# Fitting a minibinder around a glutamate on a TlpA reductase

A glutamate near the end of a helix stands out on this target, a TlpA family protein disulfide reductase from Bacteroidota. The starting design, a helical minibinder of 63 residues, meets it with hydrogen bonds from its own backbone. Every structure here is a prediction, and every statement about binding is inferred from those predictions, with nothing measured.

Target sequence: MMNNRLNISLIEIGAPLPDWLLEPINEGQTLPTPKDYQGTPLLILFFSLGCPGCLGRAIPYANRVVYENGERINVLGIHTNFEGVDFDAAYFEKAKEEFYIRFPIFKDYNYDTTCLNYGAGGTPHWILVDEEGKVVYSIFGSDPNNGLLRLDLKISELLNT

Starting binder: MNVYDMTIEEIKEWLLENIGEIALESFEDFIESVEEDGEEITADDIIKWLKGLQPKADELIEQ

The predicted pose of the binder on its target:
């Protein structure tokens, strides 16, 4: 399927987050819905284990968000693969162990469906959602002096910290 | 030992031996990204990267 993400996004700041489409990493993994997160802010990370910015900066940052904020915010990782290369469940388990990933991760449906529907043209990409399920912020990148700094400020504002 | 007493190569070796190849790749990607920004990697940068990531990595911070 042709990728048309550059011109289309279903995300609108201040509006409810649209439903996502996910696949399990392991057989039997229960898939969440946006409703499961109502009542608590949610940070969504679109990432790839084949993406240097994701491995070097985004995943460690997402872990720190969980570590520093605890139950005040949920983090959800959605593995997106624009090249169509699929990592197997064993590789995901290895990554989860080595990073000690502190947040649930899932595959995007058909590699990149939710990523494209949310207007994310690449990885890493972040979507911040408030406790009412409304989109607060959307930003690309892992630059600690730009994208991550801006994201960190938005999280602090949302959590009143 | 801790980050202040180690070279980058020693940290890489520690990560591979004590955690794994994906953690090593992540560290290498982190180092490369700092250098691409035109900066020199510092011990404080590495400590921040290690904090909260993998509990075993706290061994490199606590000294």
């Amino acid at each position: 399927m042709m990728n048309n993400r550059l011109n289309i996004s279903l995300i609108e700041i201040g509006a409810p987050l649209p439903d996502w489409l996910l696949e399990p990493i392991n057989e039997g993994q229960t898939l969440p819905t946006p409703k499961d997160y109502q009542g608590t802010p949610l940070l969504i990370l679109f990432f790839s284990l084949g993406c240097p910015g994701c491995l070097g900066r985004a995943i460690p940052y997402a872990n720190r968000v969980v570590y520093e904020n605890g139950e005040r915010i949920n983090v959800l990782g959605i593995h997106t693969n624009f090249e169509g290369v699929d990592f197997d469940a064993a590789y995901f388990e290895k990554a989860k162990e080595e990073f000690y990933i502190r947040f649930p991760i899932f595959k995007d449906y058909n590699y990149d469906t939710t990523c494209l529907n949310y207007g994310a043209g690449g990885t890493p990409h972040w979507i911040l959602v408030d406790e009412e399920g409304k989109v607060v912020y959307s930003i690309f990148g892992s630059d600690p002096n730009n994208g991550l700094l801006r994201l960190d400020l938005k999280i602090s504002e949302l959590l009143n910290t | 030992m801790n980050v202040y007493d180690m070279t980058i190569e020693e940290i890489k070796e520690w990560l591979l031996e004590n955690i794994g190849e994906i953690a090593l790749e992540s560290f290498e990607d982190f180092i490369e990204s700092v250098e691409e920004d035109g900066e020199e990697i510092t011990a404080d940068d590495i400590i921040k990267w290690l904090k909260g990531l993998q509990p075993k990595a706290d061994e490199l911070i606590e000294q």

The glutamate is the target's Glu98, and its partners are binder residues 21 to 23, at the start of helix 2. That helix continues past the target's Phe99, Leu55 and Pro52, while binder residues 54 and 55 lie against the target's Tyr100. Each design makes one mutation in the baseline, the best binder so far.

## Helix 2 and the loop leading into it

The first mutation is S26G, which removes a binder serine that rests against the target's Leu55 and Phe99. It is predicted to strengthen binding greatly, and this design becomes the baseline. Gly26 only grazes the target, but contacts appear elsewhere: binder Phe30 meets target Arg57, and binder Gly52 and Gln54 make backbone hydrogen bonds with target Asn63 and Arg102. Gln54 lets go of the Glu98 backbone. Losing the side chain probably allows the helix to settle closer.

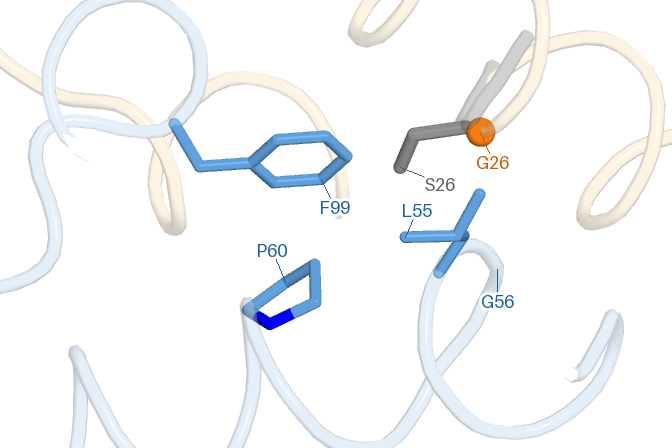
S26G beside target Leu55, Gly56 and Phe99, with the old side chain in gray, the new one in orange and target residues in blue. The close-ups each come from a single predicted structure, whose polar contacts are dashed; the text follows the consensus of the predictions, so the two can differ.

G26M puts a long, flexible side chain on that same glycine, which skims target Leu55, Gly56 and Phe99. Predicted binding weakens sharply, and the binder has no reliable placement. Methionine might suit such greasy neighbors chemically, but the preference for glycine over both it and serine suggests there is no room.

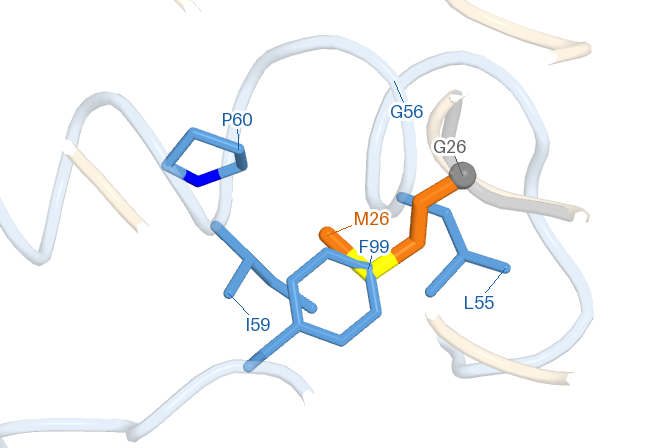
G26M overlaid on the baseline pose, near target Leu55, Ile59 and Phe99.

In the loop before helix 2, G20N replaces a binder glycine that just brushes target Glu98. This is predicted to weaken binding severely, leaving no trustworthy model of the complex. Glycine can adopt backbone angles that strain other residues, and the turn may need them to present the helix to Glu98.

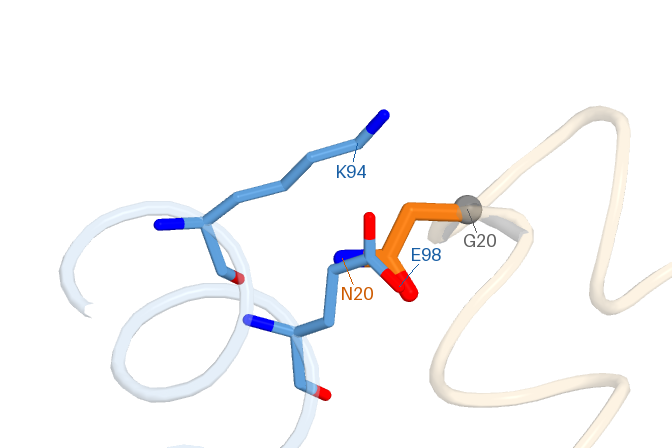
G20N overlaid on the baseline pose, near target Lys94 and Glu98.

I22E swaps in a charged side chain where binder Ile22 nestles among the target's Tyr91, Lys94, Ala95, Glu98 and Phe99. The prediction is much weaker binding, with the binder's position uncertain. A carboxylate here would likely give up water to enter a largely nonpolar pocket, with another acid next door.

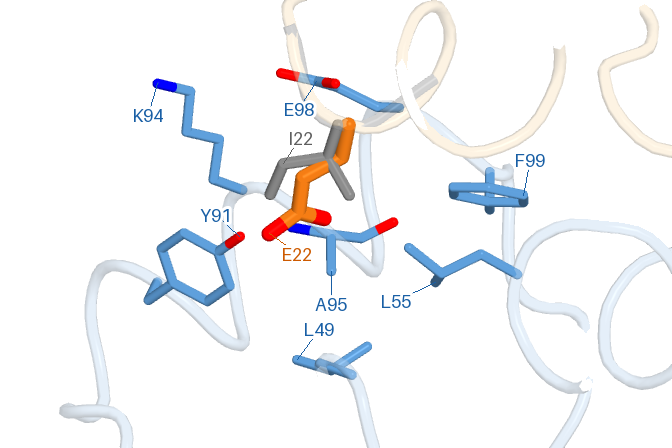
I22E overlaid on the baseline pose, among target Tyr91, Lys94, Ala95, Glu98 and Phe99.

## Around the target's Arg57 and Tyr100

Farther along helix 2, V34Y enlarges a binder valine at the fringe of target Arg57. Predicted binding is essentially unchanged, so valine stays. A tyrosine ring can stack on arginine, but this one makes only the same glancing contact.

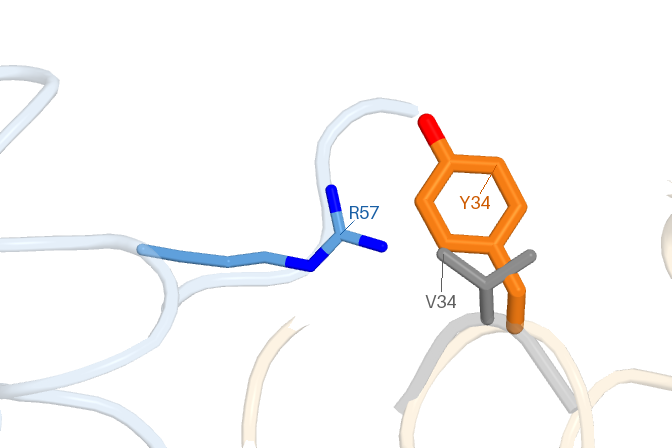
V34Y next to target Arg57.

Q54H alters the binder loop glutamine that has a backbone hydrogen bond with target Arg102. The mutation is predicted to strengthen binding, and it joins Gly26 in the baseline. His54 lies against target Tyr100, and this ring-to-ring contact may explain the gain. It comes despite losses nearby: binder Leu53 leaves target Pro60, and binder Lys56 leaves target Glu97 and Tyr100.

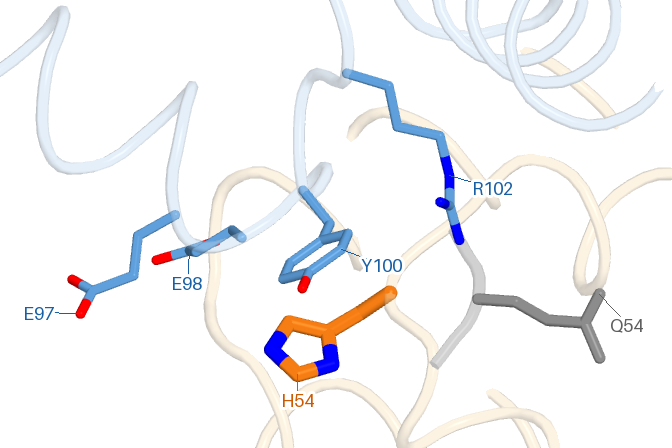
Q54H with target Glu97, Glu98, Tyr100 and Arg102.

F30I trades an aromatic ring for a branched side chain where binder Phe30 covers target Gly56 and Arg57. Binding is predicted to weaken, and the mutation is dropped. Isoleucine touches the same residues, and new packing appears on target Leu55 and Gly56. However, binder Asp37 loses its salt bridge to Arg57, and binder Glu39 its hydrogen bond to target Asn145. The flat ring may be better at holding this end of the helix in place.

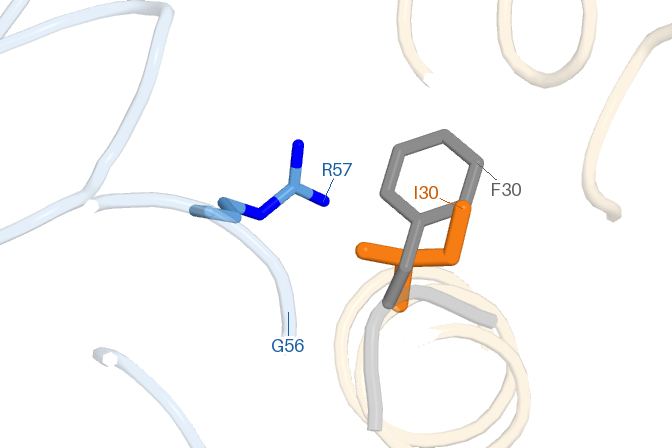
F30I against target Gly56 and Arg57.

E39S shortens that binder glutamate, the partner of target Asn145. The modelled binding stays about level, and Glu39 is retained. Serine finds no lasting partner, and the salt bridge from binder Asp37 to target Arg57 also disappears. These exposed polar links seem to add little, so their loss alone probably does not explain F30I.

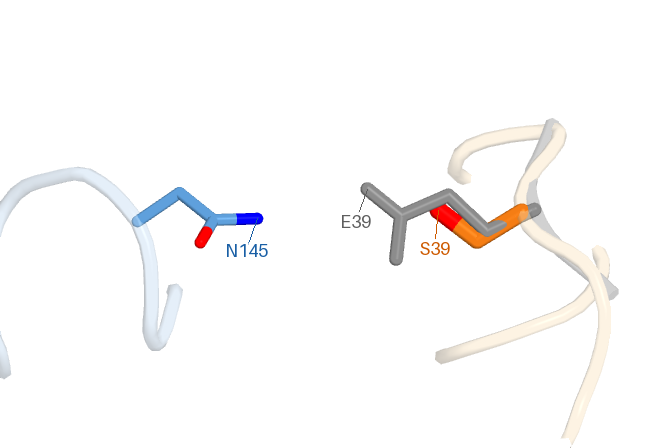
E39S near target Asn145.

## The turn facing Glu98

E21A trims a binder glutamate that forms a salt bridge with target Lys94 and a backbone hydrogen bond with Glu98. It is predicted neither to strengthen nor to weaken binding appreciably, and the baseline stands. Alanine loses the salt bridge and keeps the backbone bond. A charge pair in water often earns little, because both partners are already well solvated.

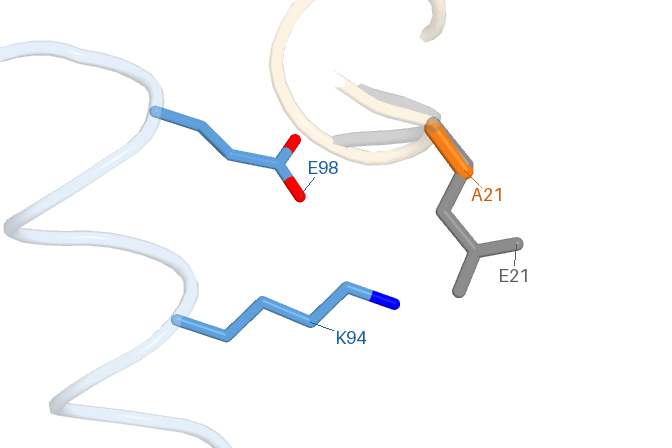
E21A beside target Lys94 and Glu98.

Binder Ala23 also bonds to target Glu98 through its backbone, and A23W gives it the largest side chain available. Here the prediction is a steep weakening of binding, with no convincing docked arrangement. The indole probably crowds the target and keeps the backbone away from Glu98.

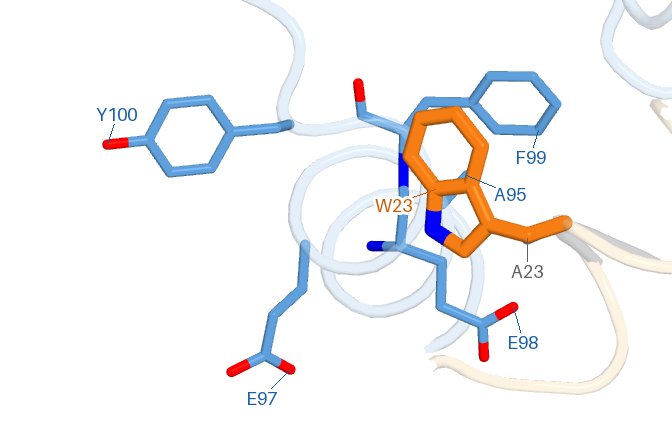
A23W overlaid on the baseline pose, near target Glu98, Phe99 and Tyr100.

G20F brings an aromatic ring to the binder's loop glycine at the edge of target Glu98. It is predicted to weaken binding heavily. The binder shifts to a different pose, in which Phe20 has no consistent contact, binder Ile19 leaves Glu98, and the links to target Arg57 and Asn145 are gone. Polar and nonpolar replacements both fare poorly, which points to a need for glycine's flexibility or small size.

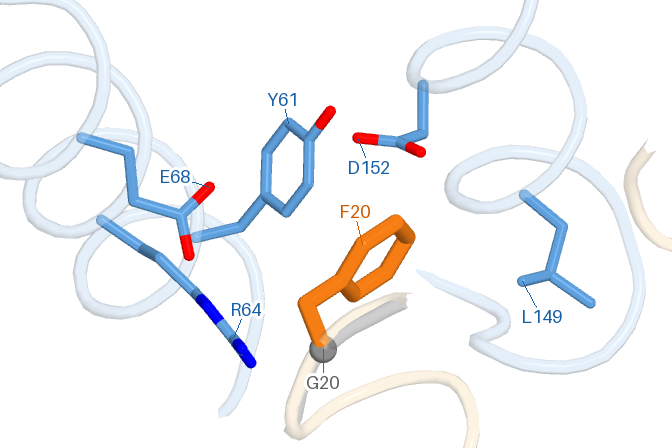
G20F with the baseline binder overlaid on the variant's pose, showing target Tyr61, Arg64, Glu68, Leu149 and Asp152.

## Helix 3 and the flanks of helix 2

On helix 3, K48L replaces a binder lysine that lies along target Arg64 and makes a backbone hydrogen bond with it. Stronger binding is predicted, and Leu48 is carried forward with Gly26 and His54. Leucine preserves both the packing and the hydrogen bond. The likely benefit is that a positive charge no longer sits beside the positive arginine.

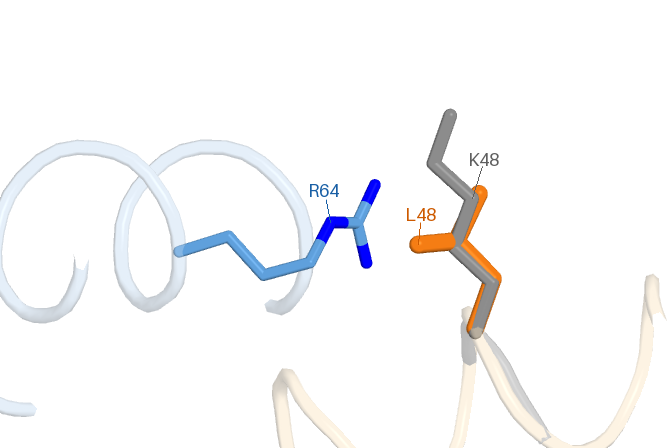
K48L alongside target Arg64.

Back on helix 2, D29Y changes the binder aspartate that leans on target Pro52. Predicted binding hardly moves, so the mutation is set aside. Tyrosine reaches target Leu55 as well as Pro52, but the broader contact brings no evident reward.

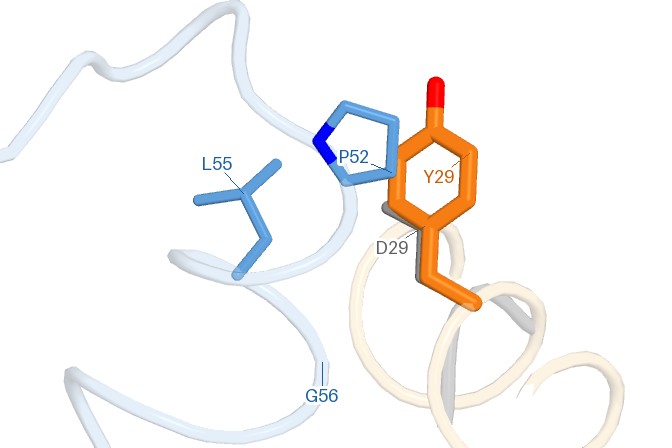
D29Y near target Pro52, Leu55 and Gly56.

E21D keeps the charge but shortens the binder glutamate that pairs with target Lys94 and bonds to Glu98. This is predicted to leave binding much as it is, and Glu21 remains. Aspartate maintains both interactions, although its charge sits close to that of Glu98. Together with E21A, this suggests that the backbone matters more here than the side chain.

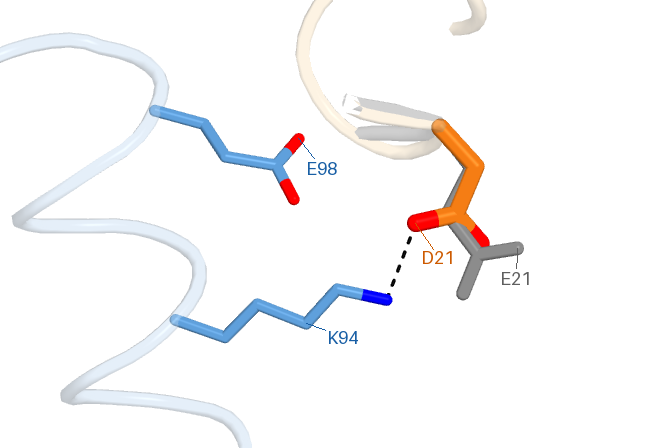
E21D beside target Lys94 and Glu98.

K51L removes another positive charge from helix 3, at a binder lysine that hardly reaches target Arg64. No real change in binding is predicted, and the lysine is kept. Leucine is just as peripheral. Position 51 is probably too loosely engaged for its charge to matter as it does at position 48.

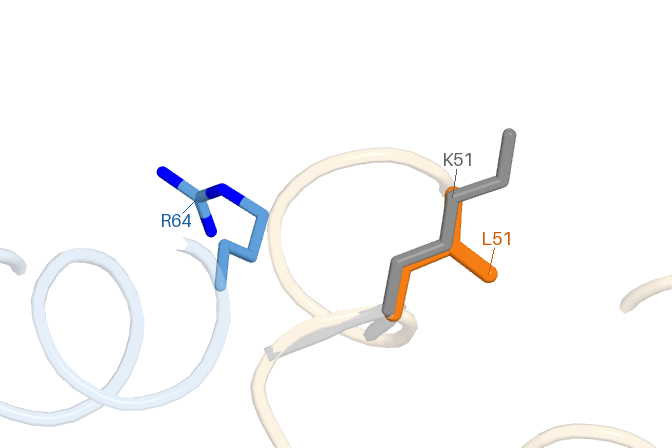
K51L near target Arg64.

## Neighbors of Glu98, Arg57 and Arg64

A23Y places a phenol ring on the binder alanine whose backbone bonds to target Glu98. The mutation is predicted to weaken binding drastically, and the complex cannot be modelled with confidence. As with tryptophan, bulk is the likely problem.

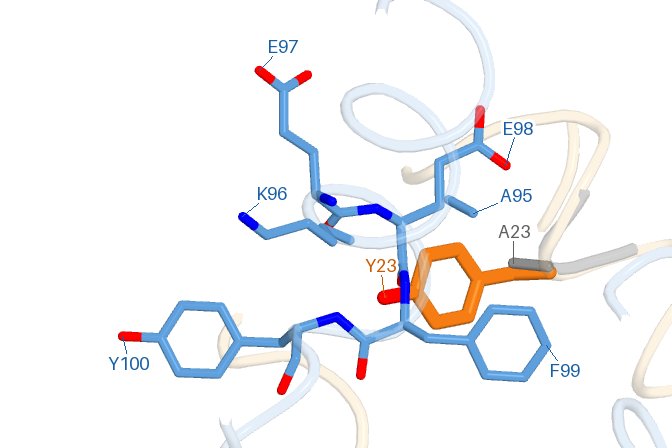
A23Y overlaid on the baseline pose, near target Glu97, Glu98, Phe99 and Tyr100.

S33L makes a nonpolar residue of the binder serine that hydrogen bonds to target Arg57. Predicted binding comes out about even, leaving the baseline as it is. Leucine packs against the arginine while binder Phe30 loses touch with it, so one contact seems simply to replace others.

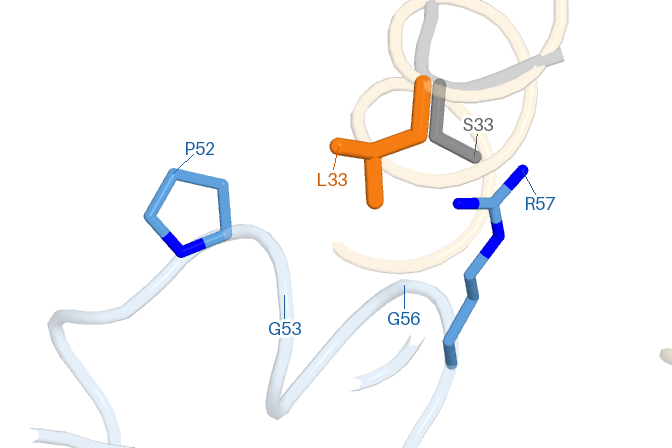
S33L with target Pro52, Gly56 and Arg57.

G20N now goes into the baseline carrying His54 and Leu48, where binder Gly20 still lightly touches target Glu98. Once again it is predicted to weaken binding greatly, with no dependable pose. Gains elsewhere apparently cannot make up for disturbing this turn.

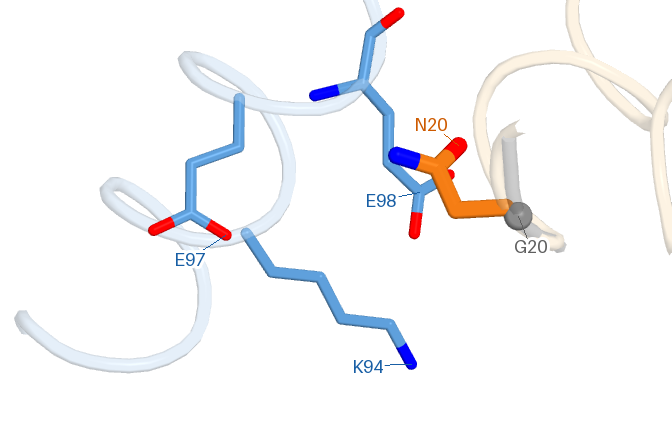
G20N overlaid on the baseline pose, near target Lys94, Glu97 and Glu98.

L48V shrinks the binder leucine that sits against target Arg64. Binding is predicted to hold steady, and leucine stays. Valine keeps the packing and the backbone hydrogen bond, which fits the idea that losing lysine's charge matters more than the exact shape of its replacement.

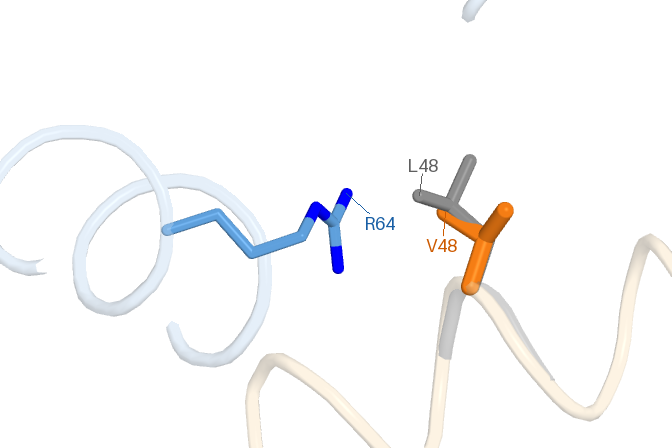
L48V alongside target Arg64.

## What this target wants

The best design combines S26G, Q54H and K48L. It is predicted to bind far more strongly than the starting binder, and its interface is modelled with confidence.

Final binder: MNVYDMTIEEIKEWLLENIGEIALEGFEDFIESVEEDGEEITADDIILWLKGLHPKADELIEQ

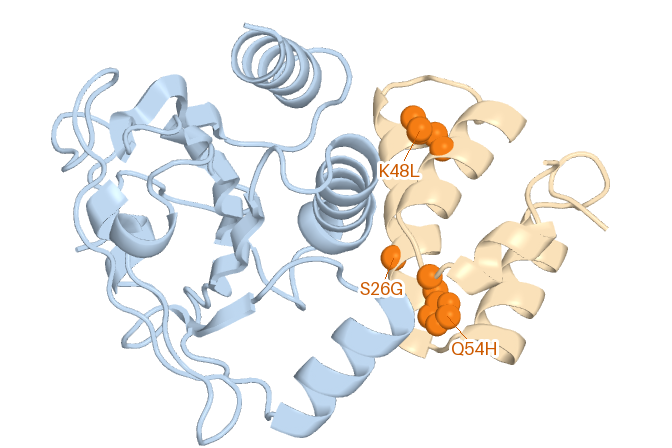
The final complex, with the target in pale blue, the binder in pale orange and the side chains changed by S26G, K48L and Q54H as orange spheres.

The predictions favor a close fit at the start of the binder's helix 2. That means glycine at 20 for the turn, a backbone at 21 to 23 that can reach target Glu98, and a nonpolar isoleucine at 22 between target Tyr91 and Phe99. Small residues do best just beyond it, with alanine at 23 and glycine at 26.

Around this core, they favor phenylalanine at binder position 30 over target Gly56 and Arg57, histidine at 54 against target Tyr100, and an uncharged leucine or valine at 48 beside target Arg64. The binder's side chains at 21, 29, 33, 34, 39 and 51 tolerate the replacements tried.

The changes to avoid, by these predictions, are replacing the binder's Gly20, burying a charge at 22, adding bulk at 23 or 26, and setting a positive charge directly against the target's Arg64.